User: The target is a DUF2059 domain-containing protein from Alteromonadales.

Target sequence: MKKTLLLLMSLSLFACSSTPPKLDANEEFERLYVALGMEEILSSFGGEINISPEKLFSEMLSDLPENQKRIFIESMSSKIMTDPINVNAAKVVFRTKLLSLLTAEELKIAADFYSSNVGLKAHRAIIEAEVAVSESLD

Starting minibinder: MSRAAVRREFRKRARAQGLEELLVYKDGLEDRLVDAGADFFDEHPEWEADPEASAAVFDTLVDVFRRQRRRAA

In silico complex, binder last:
């Protein structure tokens, strides 16, 4: 009887005095980061450099004799054919920029949208469309 | 030229081109470029001694470093 009444009073006081939890911008950022698949996107900025060494270096070496160009290209291309990326450091840059542009409330709205079925589908579709445009340009 | 000297000049040029954010997360590529540049100058000291050739080496290293910037933006 007394414990049941105290429990009901506690629930009433909790409900009556409750305020929305204060949003944590870092928590909402993490939700958005996952929803966008940003780990995979940032990881894709690295890897094998897919341009030929001659094309990569020839424009910068146009003023040098051809034999010097050959020596440079051969030496550097054996050492510089992967573009490793520090994904954790890239995430820090990405977080810092997003937190400078968006409030915690805006991050929550974006995270809710992109984790929804429609938001996830739209995001993937837009990425594929942007890749198609990029490939048509070269 | 030492790795430290190559890194110093590389970073100076990268910052002058506004690539400071790339220096944060492309530290692996920076290490490879610095190693490659230092080894190249050790193998070909005439390039280090010629200011125009030396500048071409560093300009090329920075261009390789920045090429992914357009995709990141």
């Amino acid at each position: 009887m007394k414990k049941t009444l105290l429990l009901l009073m506690s629930l009433s006081l909790f409900a009556c005095s409750s305020t929305p939890p204060k949003l944590d911008a870092n928590e909402e950022f993490e939700r958005l980061y996952v929803a966008l698949g940003m780990e995979e996107i940032l990881s894709s900025f690295g890897g094998e450099i897919n341009i030929s060494p001659e094309k990569l270096f020839s424009e910068m070496l146009s003023d040098l004799p051809e034999n010097q160009k050959r020596i440079f290209i051969e030496s550097m291309s054996s050492k510089i054919m992967t573009d490793p990326i520090n994904v954790n450091a890239a995430k820090v840059v990405f977080r810092t920029k997003l937190l400078s542009l968006l409030t915690a409330e805006e991050l929550k709205i974006a995270a809710d949208f992109y984790s929804s079925n429609v938001g996830l589908k739209a995001h993937r579709a837009i990425i594929e469309a942007e890749v198609a445009v990029s490939e048509s340009l070269d | 030229m030492s790795r430290a000297a190559v890194r110093r000049e590389f970073r100076k040029r990268a910052r002058a081109q506004g690539l400071e954010e790339l220096l944060v997360y492309k530290d692996g590529l920076e290490d490879r470029l610095v190693d490659a540049g230092a080894d190249f100058f050790d193998e070909h000291p005439e390039w280090e001694a010629d200011p125009e050739a030396s500048a071409a080496v560093f300009d090329t290293l920075v261009d390789v470093f920045r090429r992914q910037r357009r995709r990141a933006a």

Expert: Every structure, gain, loss and neutral result here is computed, not measured.

User: What does Y25R do to the binder?

Expert: Y25R is predicted to improve binding and becomes the template, the design carried forward. Y25, in helix 2, rests against target I85, A89 and A90, whereas R25 only grazes target I127 and V131. The binder shifts, leaving target V93, and its R11 and R15 form salt bridges with target E135. That repositioning may matter more than R25's own contacts.

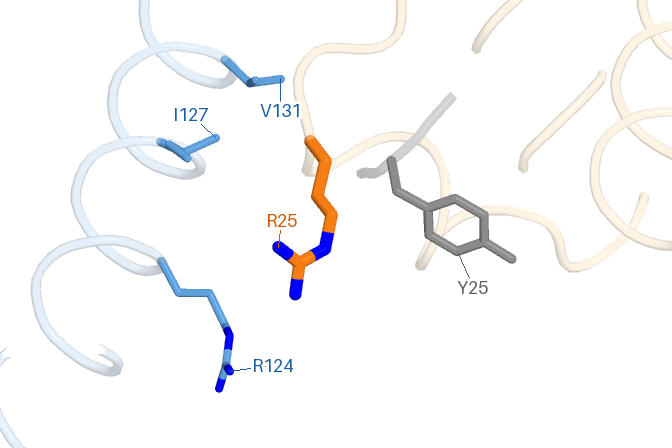
Y25R near target R124, I127 and V131 (blue), with the old side chain (gray) overlaid on the new pose and the new one in orange. These views use one predicted model apiece and draw its polar contacts as dashes; a bond that most other predictions lack is treated as absent in the text.

User: How about R15H with F40G?

Expert: The pair ranks far lower, with no reliable placement on the target. In the template, R15 pairs with target E135, and F40 in helix 3 covers target F72, S75 and M76. Losing either the charge or the ring could be responsible.

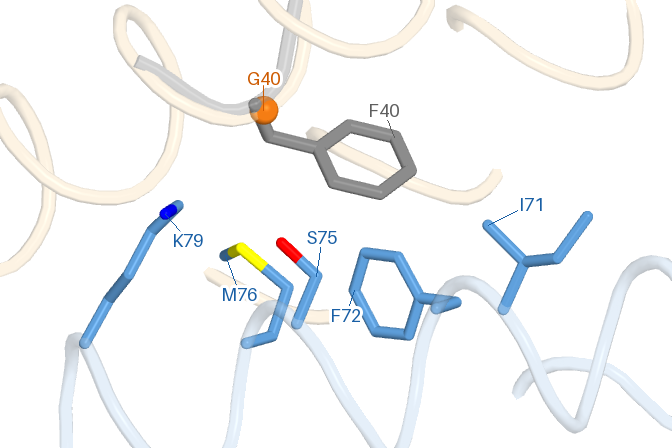
F40G overlaid on the template's pose, with target I71, F72, S75, M76 and K79.

User: And G28T?

Expert: G28T comes out behind in the prediction. Like glycine, this helix 3 threonine hydrogen-bonds to target S44, and it adds contact with target F45. However, binder R32 loses its hold on target G47 and I49, suggesting that a side chain here disturbs its neighbours.

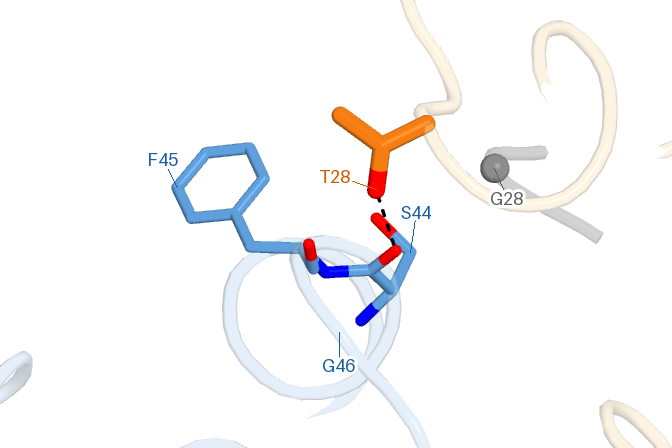
G28T beside target S44, F45 and G46.

User: What about F40V alone?

Expert: F40V is a far poorer predicted binder, and its pose is uncertain. Valine is hydrophobic but probably too short to replace the ring against target F72, S75 and M76.

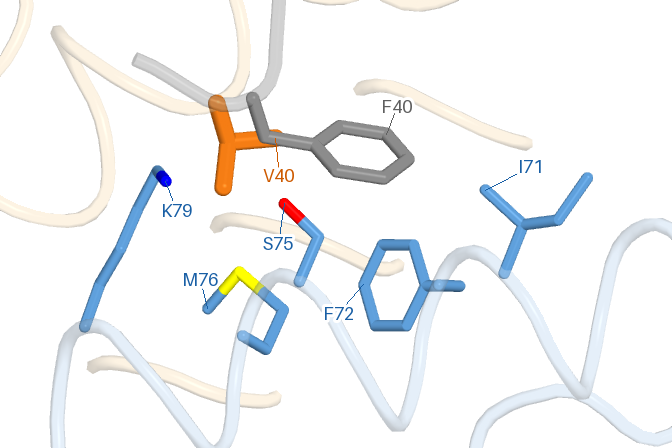
F40V with target I71, F72, S75, M76 and K79.

User: What happens with E43L and Q68S?

Expert: Together they rank lower, without a dependable pose. Binder E43 hydrogen-bonds to target S75 and pairs with target K79, while Q68 in helix 5 bonds to the target backbone at E48 and N50. Leucine lacks the charge and serine the reach, so either could explain the drop.

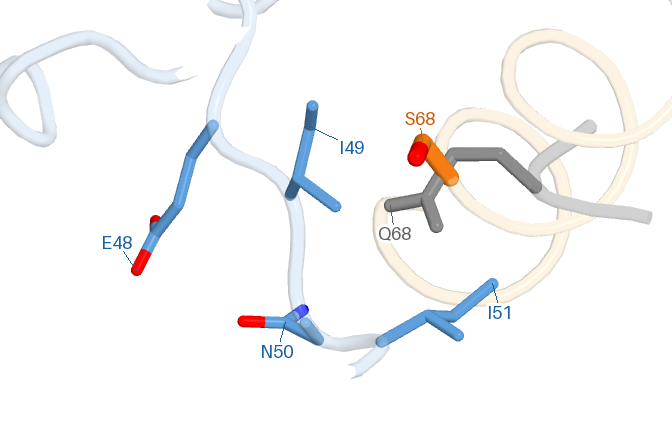
Q68S with target E48, I49, N50 and I51.

User: And D39P with E43I?

Expert: This round comes out far behind in the prediction, with no trustworthy placement. Both original residues touch target K79. Removing two acids beside that lysine may hurt, and proline may distort helix 3, but these effects cannot be separated.

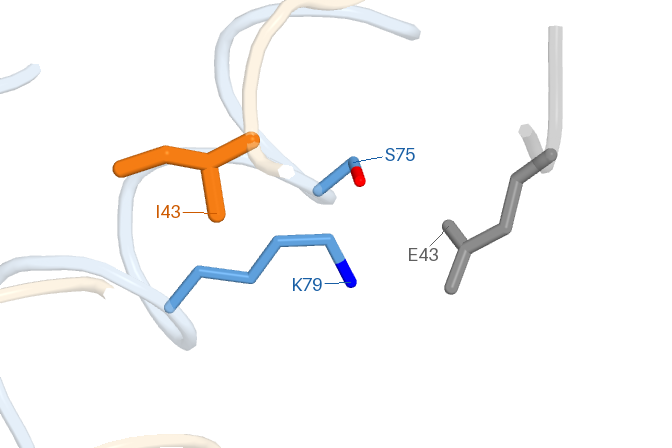
E43I overlaid on the template's pose, with target S75 and K79.

User: How does T60V fare?

Expert: It ranks about level, so the template keeps threonine. T60 in helix 5 lies against target F57, M60 and F72. Valine keeps those contacts and adds target L61, suggesting that this nonpolar patch has no need for the hydroxyl.

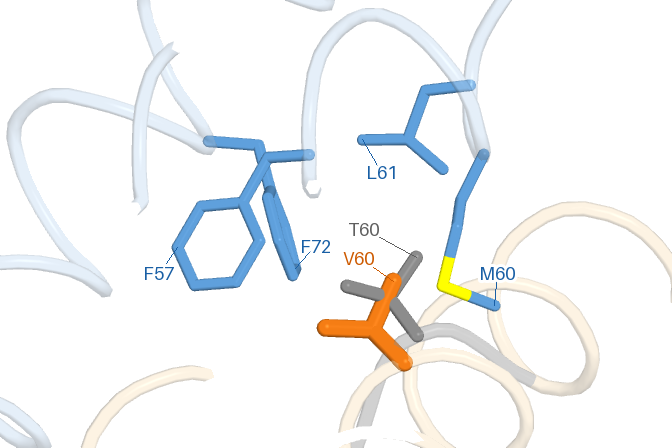
T60V among target F57, M60, L61 and F72.

User: What does R69N do?

Expert: The modelled interface deteriorates. R69 in helix 5 only brushes target S44, and asparagine has no lasting partner. Binder R32 also loses target I49 while R11 gains target V131, but these small changes do not clearly explain the result.

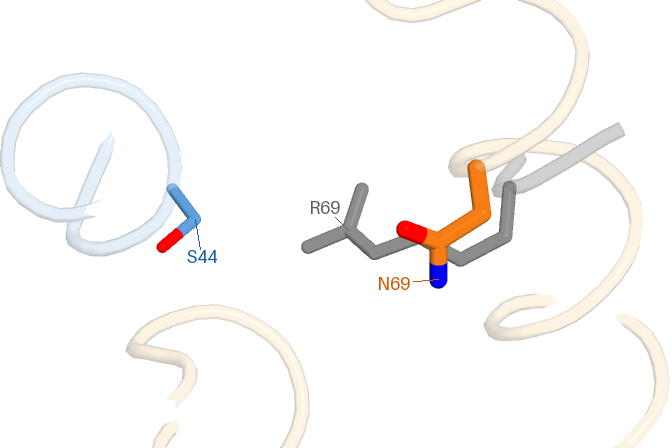
R69N near target S44.

User: And R71Y?

Expert: Predicted binding is essentially unchanged, and the substitution is set aside. R71 hydrogen-bonds to the backbone of target N50, whereas tyrosine makes no stable contact, so that bond appears dispensable.

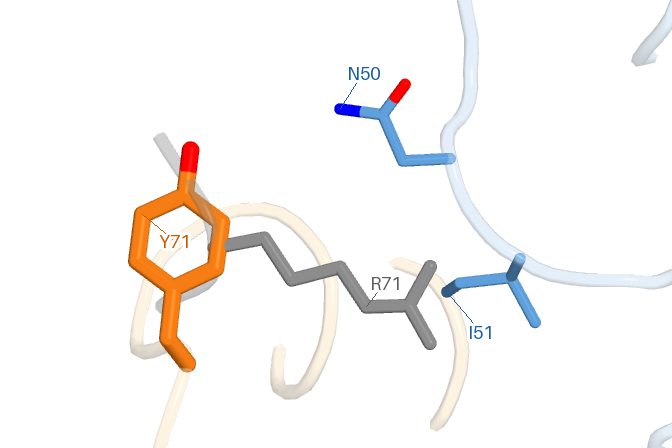
R71Y near target N50 and I51.

User: What about T60S?

Expert: T60S ranks about the same and is not kept. Serine loses target M60 but still meets target F57 and F72, so threonine's methyl group seems to contribute little.

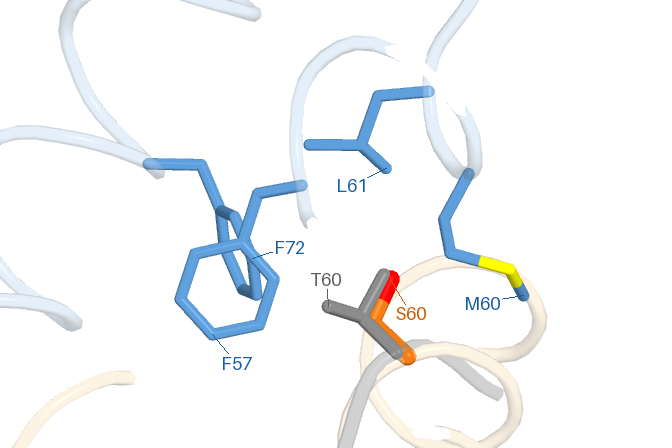
T60S among target F57, M60, L61 and F72.

User: How does D39Q compare?

Expert: It comes out even in the prediction, and D39 stays. Both side chains lie against target K79, which suggests that a negative charge is optional here, at least with binder E43 present.

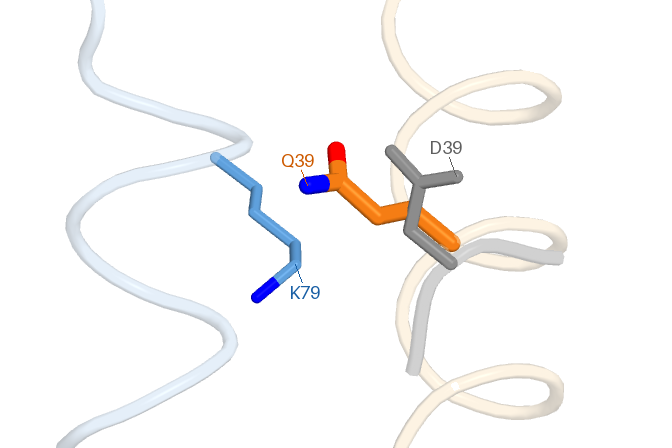
D39Q beside target K79.

User: And H44T?

Expert: H44T is predicted to impair binding and leaves the pose in doubt. H44, in the loop after helix 3, leans on target I71. The shorter, branched threonine may be unable to reproduce that fit.

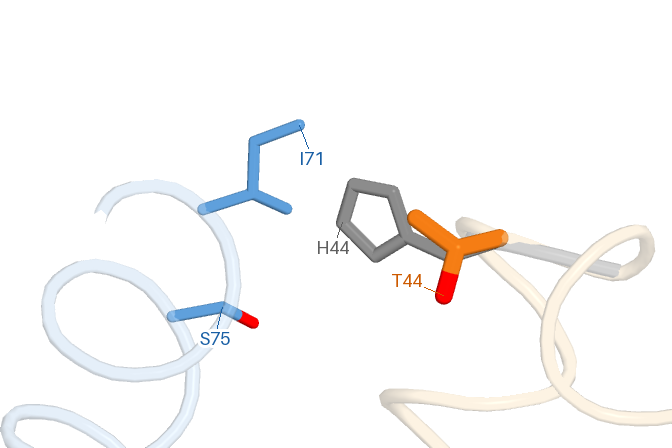
H44T overlaid on the template's pose, with target I71 and S75.

User: What happens with D27P?

Expert: D27P is a far better predicted binder and becomes the template. Aspartate only skims target S44, whereas proline settles against target I41. Its nonpolar ring plausibly suits isoleucine and may steady the start of helix 3, where proline is readily accommodated. Helix 1 contacts also change: binder R11 and R15 gain target V131, and K12 gains target E135. Meanwhile binder R8 leaves target D138, R11 loses its bridge to target E135, and Q68 its bond to target E48.

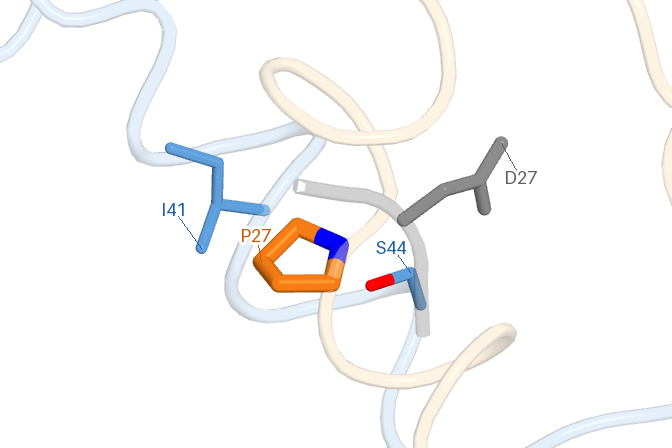
D27P with target I41 and S44.

User: How about H44Y with R70H?

Expert: The pair ranks below the new template. Tyrosine keeps histidine's contact with target I71, and binder position 70 has no steady partner before or after. Binder V24 loses target H123 and R32 loses a bond to target G46, though R71 gains one to target E48. The contacts do not reveal which substitution is responsible.

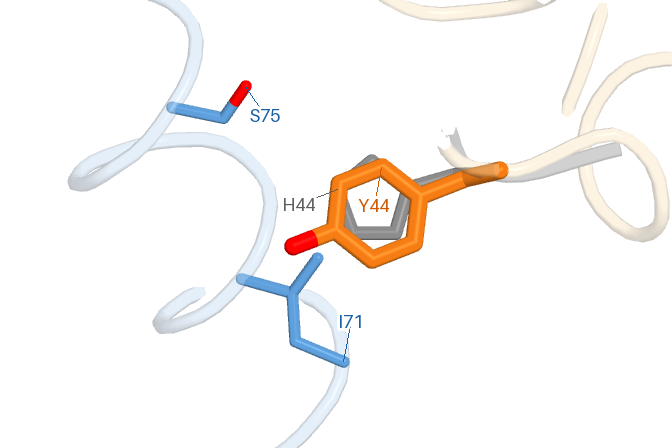
H44Y beside target I71 and S75.

User: And D31E with D63E?

Expert: The modelled interface improves, and both join the template. In helix 5, E63 keeps aspartate's contact with target M60 and also reaches target L56, presumably through its extra methylene. In helix 3, E31 gives up a faint contact with target F45. Binder E21 gains a salt bridge to target R124, while V64 loses target I49. Neither substitution can be credited alone.

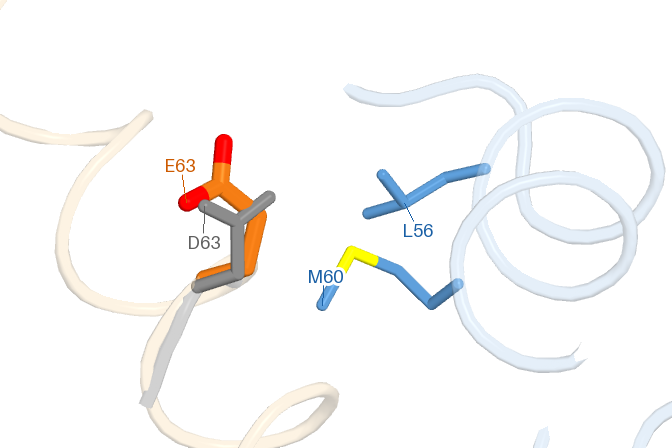
D63E with target L56 and M60.

User: What about G28R with T60I?

Expert: They come out far behind in the prediction. Arginine trades glycine's backbone bond to target S44 for contact with target F45, while isoleucine keeps threonine's partners and adds target L61. The binder shifts, breaking salt bridges from its R8 to target D138 and its R11 to target E130. Earlier rounds make position 28 the likelier cause, but this one does not isolate it.

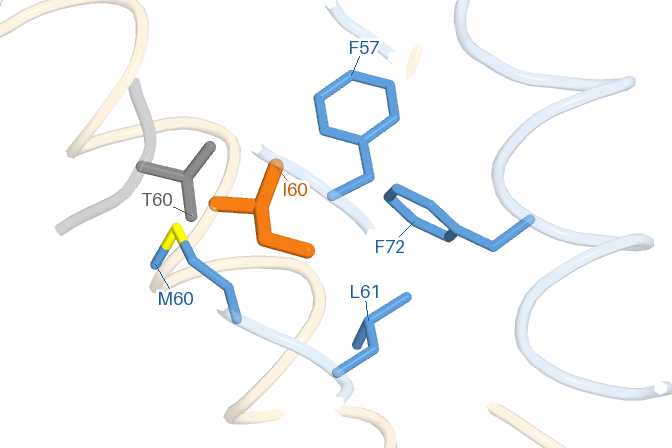
T60I among target F57, M60, L61 and F72.

User: Which design ranks highest overall?

Expert: The one carrying Y25R, D27P, D31E and D63E. It is a far better predicted binder than the start, with a confidently modelled interface.

Its sequence: MSRAAVRREFRKRARAQGLEELLVRKPGLEERLVDAGADFFDEHPEWEADPEASAAVFDTLVEVFRRQRRRAA

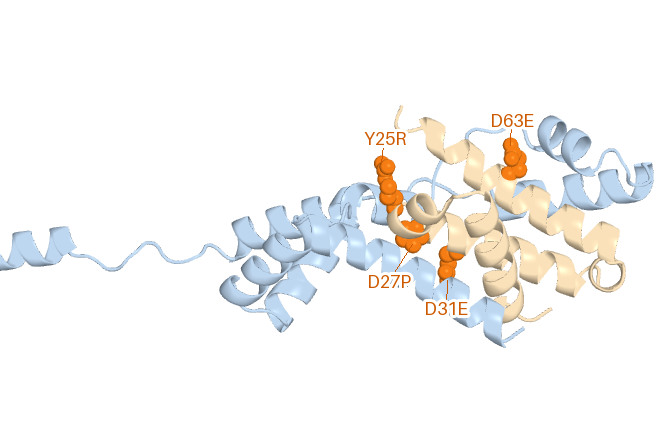
The whole complex, with the target pale blue, the binder pale orange and the side chains changed from the start as orange spheres.

User: What does this target want from a binder?

Expert: The predictions favor a large hydrophobic side chain, phenylalanine, at binder position 40 against target F72 and M76, with H44 beside target I71. They favor proline at 27 against target I41, followed by glycine at 28 bonding to target S44. Arginine at 25 goes with a pose that brings helix 1's basic residues to target E130, E135 and D138.

On evidence from paired substitutions only, they also favor keeping E43 by target K79 and Q68 along the target backbone, and using glutamates at 31 and 63. Binder position 60 tolerates valine or serine, 39 glutamine and 71 tyrosine. The changes to avoid are shrinking F40, adding bulk at G28, replacing H44 with threonine or R69 with asparagine, and possibly placing proline well inside helix 3.